# Reshaping a minibinder against the HrpB C-terminal domain

Target, a bacterial protein containing the C-terminal domain of the ATP-dependent RNA helicase HrpB: MGRRVAIDYSGETPGIALRLQEMFGVTRHPTVGGQPLQVTLLSPAQRPVQVTMDIPGFWASSYGDVRKDMRGRYPRHPWPEDPTVADPTLRAKPRGT

Starting design, a minibinder of 63 residues: QKKFYKRIMRINKKNYMKNMRRIIRKLRQGGISQARLARIIRQMKKNFRKFMKKMKKMMKEEQ

The two are predicted to dock like this:
């Protein structure tokens, strides 16, 4: 990913917000100063979908349910069954995918 | 739109306790102090409640 995501320090917990597809391929939860960041995952339309401090846990638990909903709402967007091996820069793929 | 927010809230609520237990286990394995762990747990609970309130508010505003 070539874009920087600013860390929000205004709350009690440092946090970031980014679209769900930008976290594809991430298997370790981001930290700052040894503290897990609060990650707010957004839909392609940038609406909140999940807040978590455990990205691997989200992949193993809620992602399947989120994926089913996202596939129905954003069918042109790639929603890999196993997000841990997906390219985090993936966007909607128009090429017959 | 209201169906989207309802479904997202249901998914988050369904897996909340499981996710909480997983991160607690990982942090304990990493050697976190009990005091710092308790603070993180309180933060996670507060953040979850704020997220659910935000989702309910966004659902009402999408009417």
């Amino acid at each position: 990913m070539g874009r920087r995501v600013a860390i929000d320090y205004s709350g009690e917990t440092p946090g970031i917000a980014l679209r769900l597809q930008e976290m594809f391929g991430v298997t370790r939860h981001p930290t700052v100063g040894g503290q897990p960041l609060q990650v707010t995952l957004l839909s392609p339309a940038q609406r909140p979908v999940q807040v978590t401090m455990d990205i691997p846990g989200f992949w193993a638990s809620s992602y399947g349910d989120v994926r089913k909903d996202m596939r129905g709402r954003y069918p042109r967007h790639p929603w890999p069954e196993d997000p841990t091996v997906a390219d985090p820069t993936l966007r909607a793929k128009p090429r017959g995918t | 739109q209201k169906k989207f927010y309802k479904r997202i809230m249901r998914i988050n609520k369904k897996n909340y306790m499981k996710n909480m237990r997983r991160i607690i286990r990982k942090l304990r394995q990493g050697g976190i102090s009990q005091a710092r762990l308790a603070r993180i747990i309180r933060q996670m609970k507060k953040n979850f409640r704020k997220f659910m309130k935000k989702m309910k508010k966004m659902m009402k505003e999408e009417q």

The site centres on a target strand, Val49 to Thr52, with Arg47 and Pro48 at one end and Met53 and Asp54 at the other. On one side is a helical stretch of the target, from Pro56 to Arg73, and on the other are its Glu12, Thr13 and Gln38. The binder lays its first helix along the strand and the helical stretch, and its second along the strand's other flank.

Every structure and binding outcome here comes from computational prediction, with nothing measured. Each trial makes substitutions in the parent sequence, meaning the best binder so far.

## Trial 1: R22Y + M55L + E62D

With R22Y + M55L + E62D, predicted affinity decreases. In the parent sequence, Arg22 rests against target Gly57, Met55 against target Pro48, and Glu62 pairs with target Arg47. The variant cannot be placed reliably, so its contacts are unknown. A shorter aspartate may struggle to reach the arginine, but any of the three substitutions could be responsible.

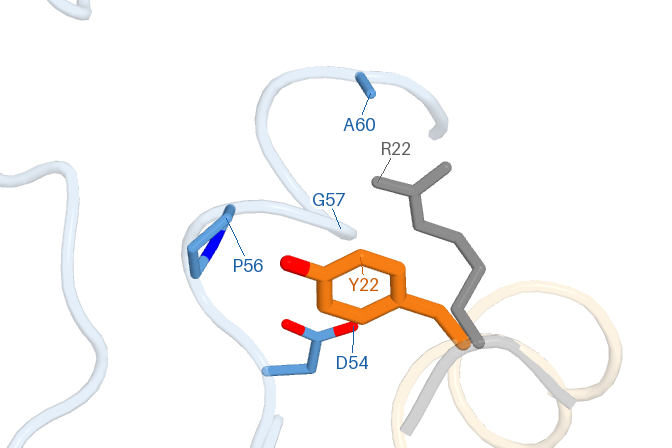
R22Y overlaid on the earlier pose, with the old side chain gray, the new one orange, and target Asp54, Pro56, Gly57 and Ala60 blue. The close-ups each come from a single predicted structure, whose polar contacts are dashed; the description keeps to bonds found in a majority of the models.

## Trial 2: K3L + N15T + E62Y

K3L + N15T + E62Y comes out behind in the prediction, with no dependable binding mode. Binder Lys3 only grazes target Arg73, whereas Asn15 sits against target Ser61 and hydrogen-bonds to Ser62. Threonine may not reproduce that geometry, and tyrosine at binder position 62 lacks the charge to pair with target Arg47.

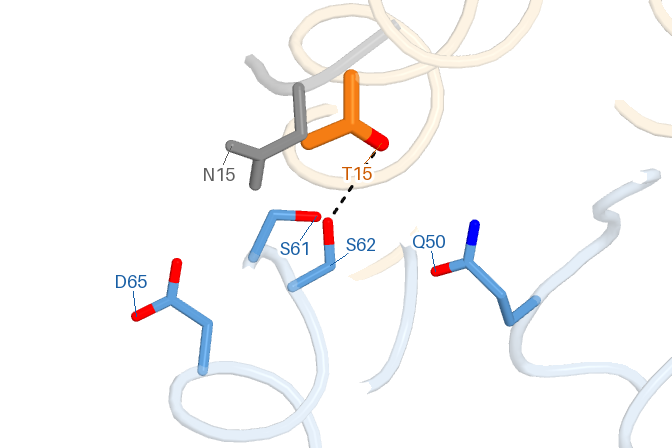
N15T beside target Gln50, Ser61, Ser62 and Asp65.

## Trial 3: R22G + Q29A

Predicted affinity is essentially unchanged by R22G + Q29A, and the parent sequence stays. Glycine gives up the contact of binder Arg22 with target Gly57, while position 29 has no lasting contact either way. The arginine therefore seems dispensable in this background.

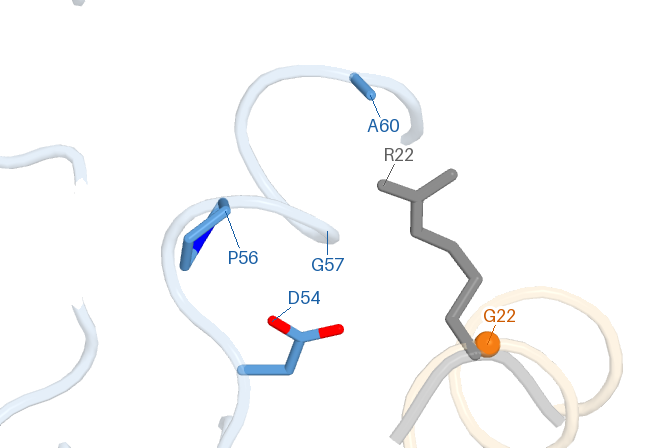
R22G near target Asp54, Pro56, Gly57 and Ala60.

## Trial 4: R7Y + N12Y

R7Y + N12Y decreases predicted affinity. Binder Arg7 forms a salt bridge with target Asp69, and Asn12 hydrogen-bonds to target Gln50 and the backbone of Val49. The variant's placement is uncertain, but tyrosine cannot replace the charge and is probably too long to stand in for a small amide against the strand.

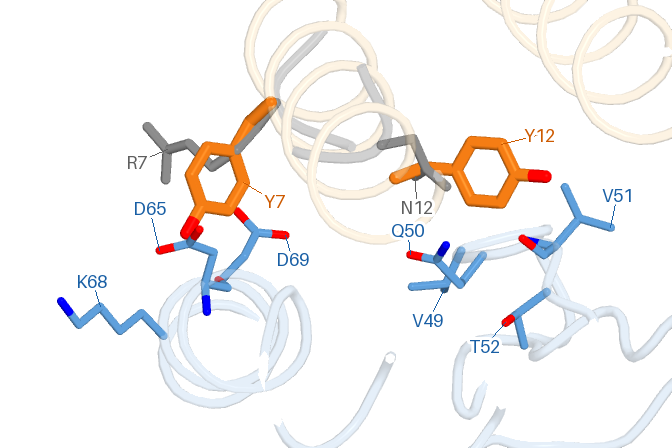
R7Y and N12Y with target Val49 to Thr52, Asp65, Lys68 and Asp69.

## Trial 5: K26W + F51H

The prediction puts K26W + F51H behind, without settling on a pose. In the parent sequence, Phe51 lies across target Pro48 to Val51, and Lys26 pairs with target Asp54. The smaller, more polar histidine may cover that largely nonpolar surface poorly, though losing the lysine's charge could also matter.

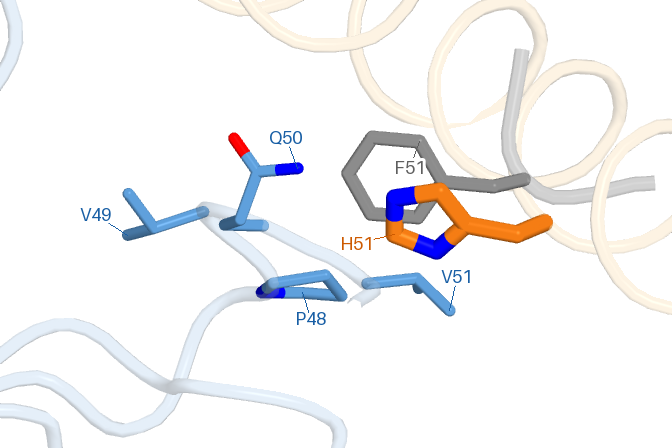
F51H against target Pro48, Val49, Gln50 and Val51.

## Trial 6: I23K + M55V

Predicted affinity decreases with I23K + M55V. Binder Ile23 normally contacts target Met53 and Asp54, and Met55 covers target Pro48. With no trustworthy model of the variant, I can only suggest that lysine brings unwelcome charge beside the target methionine, or that valine falls short of the proline.

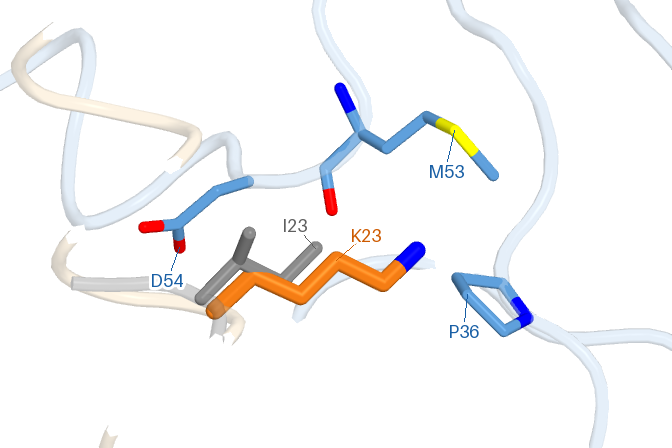
I23K overlaid on the earlier pose, near target Pro36, Met53 and Asp54.

## Trial 7: Q1S + F4Y

Q1S + F4Y comes out ahead in the prediction and becomes the parent sequence. Binder Tyr4 keeps the ring's packing against target Arg47, Met70 and Arg73, and adds hydrogen bonds to the backbone of Arg47 and Pro48. Binder Lys46 also settles against target Glu12. Position 1 merely brushes the target before and after, so the new tyrosine hydroxyl is the likelier cause, although it is not tested alone.

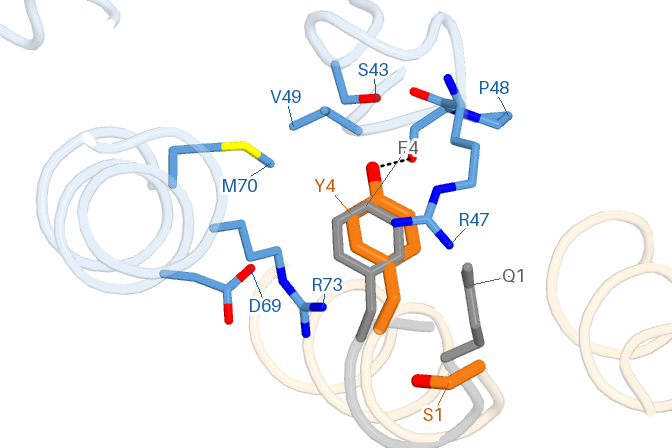
Q1S and F4Y with target Arg47, Pro48, Met70, Arg73 and their neighbours.

## Trial 8: N19A + R22G

After N19A + R22G, predicted affinity decreases sharply, and the pose is unresolved. Binder Asn19 can no longer offer its hydrogen bond to target Ser61, nor Arg22 its contact with target Gly57. Since R22G is tolerated in trial 3, suspicion falls on alanine or on the combination: trimming side chains on successive turns may leave too little surface against the target.

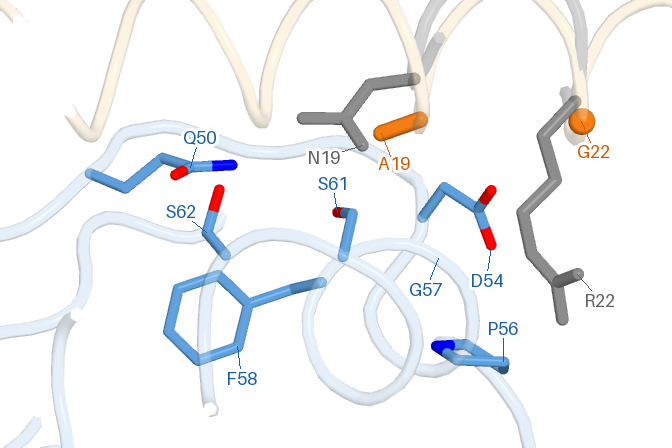
N19A and R22G overlaid on the earlier pose, near target Gly57, Phe58, Ser61 and Ser62.

## Trial 9: I11L

On its own, I11L decreases predicted affinity. Binder Ile11 touches target Ser62, Asp65 and Val66, whereas leucine retains only Asp65, and binder Phe51 also loses target Val49. The two side chains have the same size and similar hydrophobicity, so shape is the probable explanation: branching close to the backbone seems to fit this target helix better.

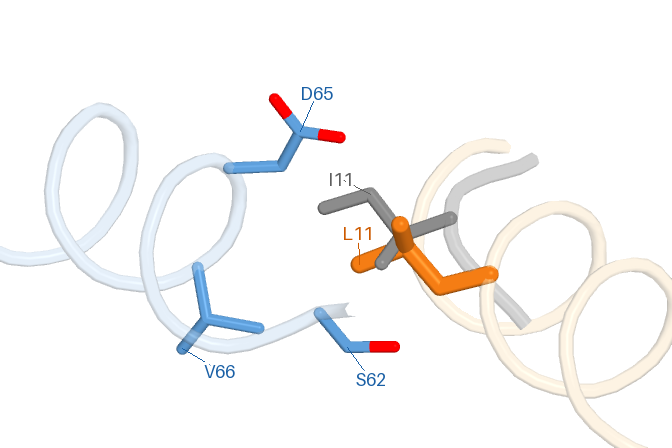
I11L facing target Ser62, Asp65 and Val66.

## Trial 10: Y4D + N47V

Y4D + N47V falls far behind in the prediction. Binder Asp4 gains a salt bridge to target Arg73 but surrenders the tyrosine's packing and backbone hydrogen bonds. Binder Val47 touches target Thr13, Gln38, Val51 and Met53, without the asparagine's hydrogen bond to Gln38. Elsewhere, binder Asn12 gains a bond to the target Val51 backbone, while Ile11 and Ile23 lose some packing. Removing the ring is probably the main cost, though the valine may contribute.

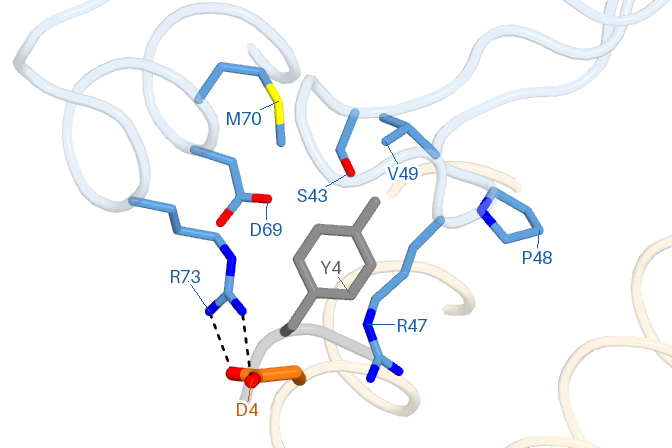
Y4D among target Arg47, Pro48, Met70 and Arg73.

## Trial 11: Y4I + M59E

A large decrease in predicted affinity follows Y4I + M59E, and no convincing complex emerges. Binder Met59 has no persistent target contact, which points toward position 4. Isoleucine is hydrophobic but has neither the flat ring that lies against target Arg47, Met70 and Arg73 nor a hydroxyl to reach the backbone.

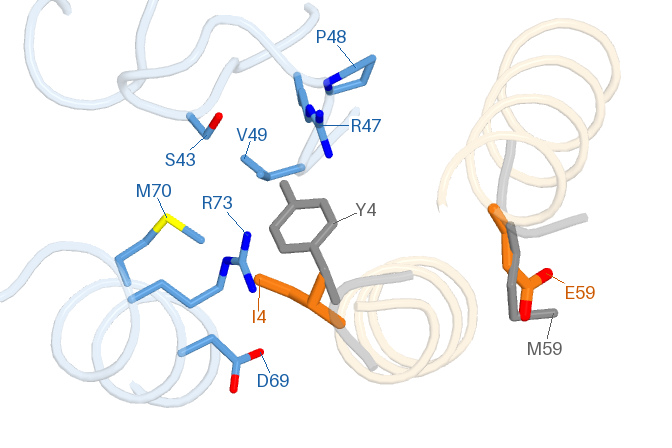
Y4I and M59E with target Ser43, Arg47, Pro48, Met70 and Arg73.

## Trial 12: K26R + N47Q

Predicted affinity increases with K26R + N47Q, and both are carried forward. Binder Lys26 by now only skims target Asp54 and Pro56; arginine makes a salt bridge with the first and leans on the second. Binder Gln47, one methylene longer than asparagine, keeps the hydrogen bond to target Gln38 and the contact with Val51 while also reaching Met53. Both substitutions plausibly help by extending the same chemistry further.

The first helix adjusts too. Its Asn15 switches hydrogen-bond partner from target Ser62 to Asp65, and its Lys14 and Arg22 gain packing while Tyr4 and Ile11 lose a little.

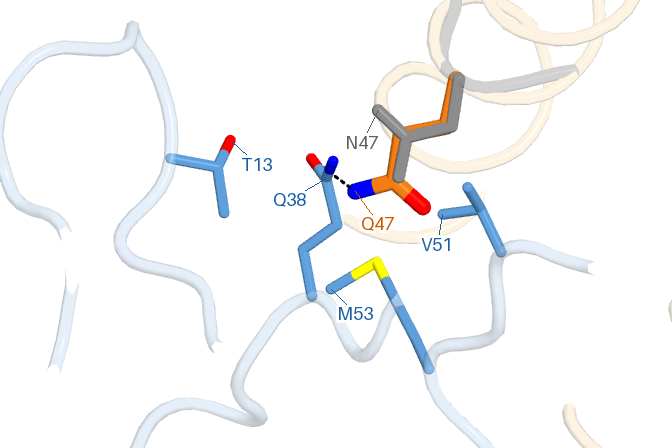
N47Q beside target Thr13, Gln38, Val51 and Met53.

## Trial 13: I23N + M44I + F51I

I23N + M44I + F51I comes out far behind in the prediction, with no reliable placement. It disturbs several packing residues at once: binder Ile23 on target Asp54, Met44 on target Met53, and Phe51 along the target strand. Together with trial 5, this suggests that the phenyl ring matters, although neither trial isolates it.

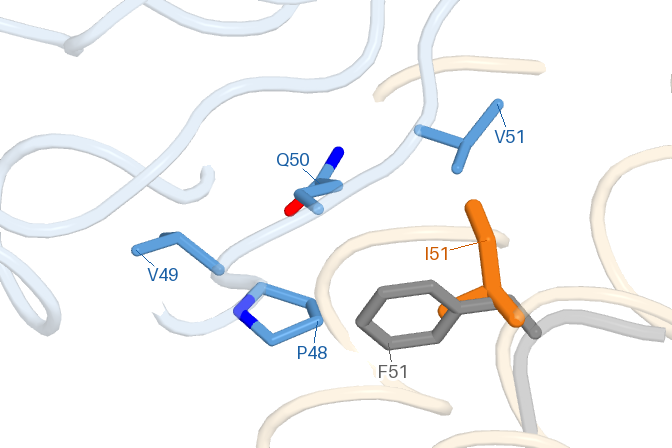
F51I overlaid on the earlier pose, against target Pro48 to Val51.

## Trial 14: I23F + Q47H

With I23F + Q47H, predicted affinity decreases. Binder Phe23 adds target Met53 to the existing contact with Asp54. Binder His47 hydrogen-bonds to target Thr13 as well as Gln38 but lets go of Val51, and binder Gln43 loses target Met53. These mixed gains and losses do not readily explain the result.

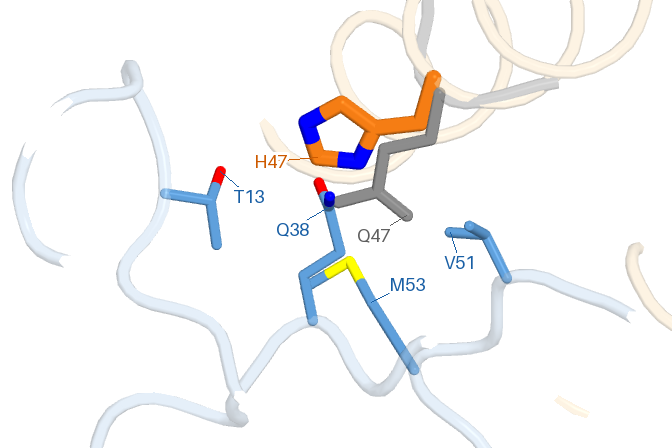
Q47H with target Thr13, Gln38, Val51 and Met53.

## Trial 15: I23Y + Q47W

The pair I23Y + Q47W ends up behind in the prediction. Binder Tyr23 meets target Pro36 and Met53 instead of Asp54, and Trp47 lies against target Gln38 and Val51 without the glutamine's hydrogen bond. The whole binder shifts, and although some new contacts form, its Tyr4 loses the backbone bonds to target Arg47 and Pro48. The added bulk may be levering a distant anchor out of position.

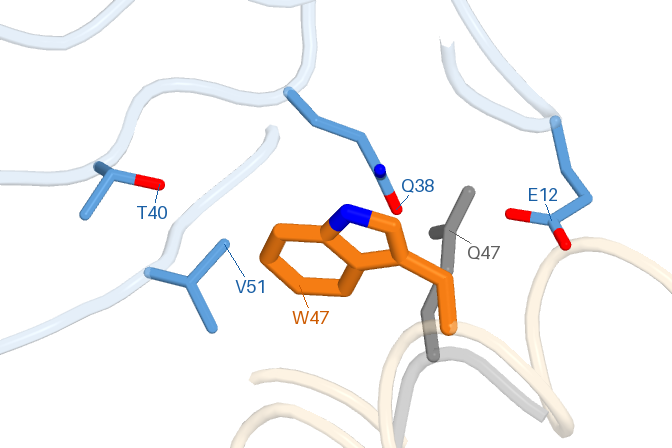
Q47W with the old binder overlaid on the new pose, near target Glu12, Gln38, Thr40 and Val51.

## Trial 16: I23F + Q43L

I23F + Q43L increases predicted affinity and gives the next parent sequence. Binder Phe23 again covers target Met53 and Asp54, where isoleucine reaches only Asp54. Binder Leu43 rests against target Glu12, replacing the glutamine's contact with Met53. Because trial 14 shares I23F, the difference lies in adding Leu43, keeping Gln47, or both. A substitution from an unsuccessful pair can deserve another look.

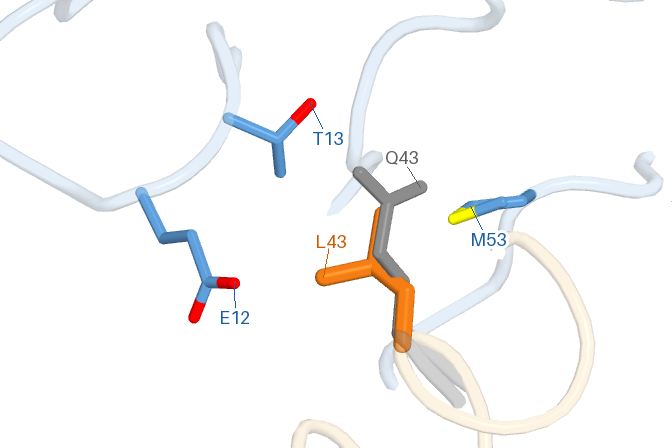
Q43L near target Glu12, Thr13 and Met53.

## Trial 17: M17P + N19L + M59A

The prediction places M17P + N19L + M59A ahead, and all three are kept. Binder Leu19 trades the asparagine's hydrogen bonds to target Ser61 and Ser62 for packing on Gly57. Those bonds are thus dispensable here, which fits lost bulk as an explanation for trial 8.

Binder positions 17 and 59 have no stable target contact before or after, and since proline usually strains a helix, I would draw no rule from Pro17. Further away, binder Tyr4 gains target Ser43 and Pro48, the backbone of binder Lys2 bonds to target Arg73, and binder Met58 leaves Pro48. The credit cannot be divided.

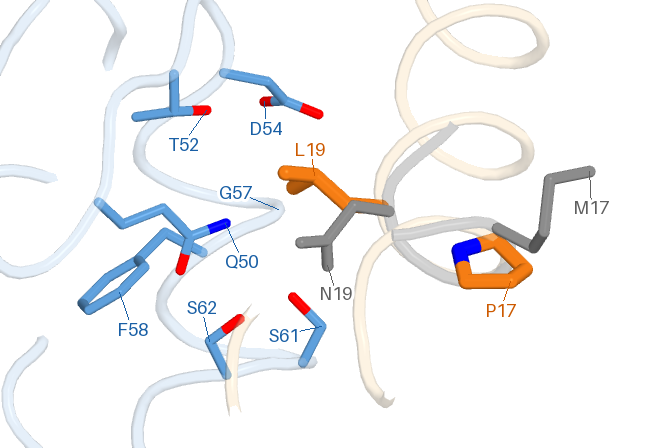
M17P and N19L with target Gly57, Phe58, Ser61, Ser62 and their neighbours.

## Trial 18: I40L

Predicted affinity increases with I40L alone, so it joins the parent sequence. Binder Ile40 hardly reaches target Met53, whereas leucine sits against target Pro36. That nonpolar contact apparently outweighs losing the Lys2 backbone bond and the packing of binder Arg7 on target Asp69. The same exchange is unfavourable at binder position 11, so the preferred branching seems to depend on the local surface.

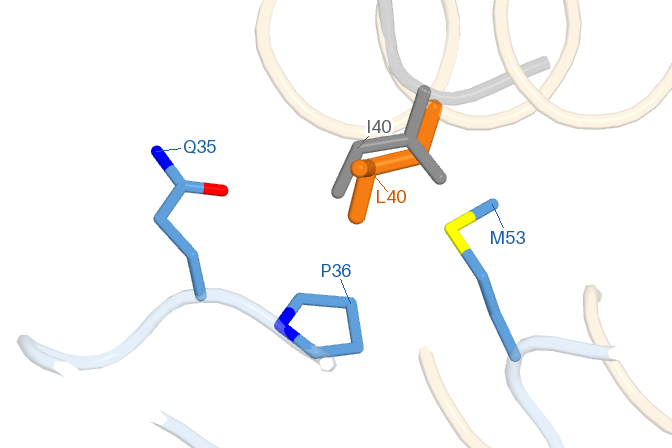
I40L beside target Gln35, Pro36 and Met53.

## Trial 19: K3E + Q47H

K3E + Q47H comes out behind in the prediction. Binder Glu3 loses the lysine's faint contact with target Arg73, and His47 hydrogen-bonds to target Thr13 instead of Gln38. Binder Leu43 gains packing on target Glu12, but Tyr4, Tyr5 and Arg22 each lose some along the first helix. Both variants carrying His47 trail their parent sequences, suggesting a preference for glutamine, though histidine is never tried alone.

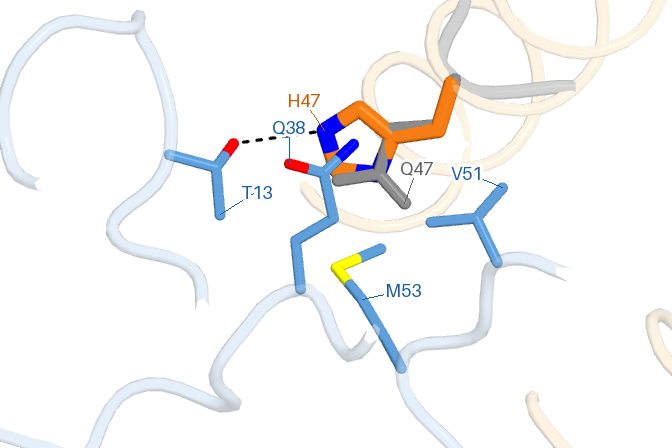
Q47H among target Thr13, Gln38, Val51 and Met53.

## The resulting design

The best design is that of trial 18, which is far ahead of the start in the prediction and has a confidently modelled interface. It carries Q1S + F4Y + M17P + N19L + I23F + K26R + I40L + Q43L + N47Q + M59A.

Final sequence: SKKYYKRIMRINKKNYPKLMRRFIRRLRQGGISQARLARLIRLMKKQFRKFMKKMKKMAKEEQ

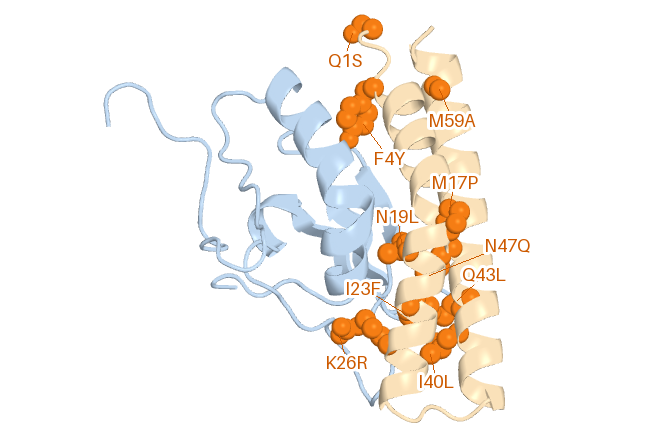
The whole final complex, with the target pale blue, the binder pale orange, and side chains that differ from the start as orange spheres.

## What this target wants from a binder

The predictions favor two aromatic anchors near the target strand. Tyrosine at binder position 4 combines ring packing with hydrogen bonds to the backbone of target Arg47 and Pro48, while phenylalanine at 51 covers target Pro48 to Val51. Shape matters in the other nonpolar contacts, with the cleanest evidence for isoleucine at 11, against target Asp65 and Val66, and leucine at 40, against target Pro36. Binder Leu19 over target Gly57, and Phe23 and Leu43 around target Met53 in the final model, are favored as parts of combinations.

Among polar contacts, the favored designs keep amides at binder positions 12, 15 and 47, which end up bonding to the target's Val49 backbone, Asp65 and Gln38. Binder Arg7, Lys14, Arg26 and Lys46 supply positive charge opposite target Asp69, Asp65, Asp54 and Glu12, though none is tested individually.

The predictions disfavor replacing either anchor with a smaller side chain, trimming positions 19 and 22 together, and combinations with a polar residue at 23 or a ring at 47. They favor extending the binder's reach while leaving its anchors seated.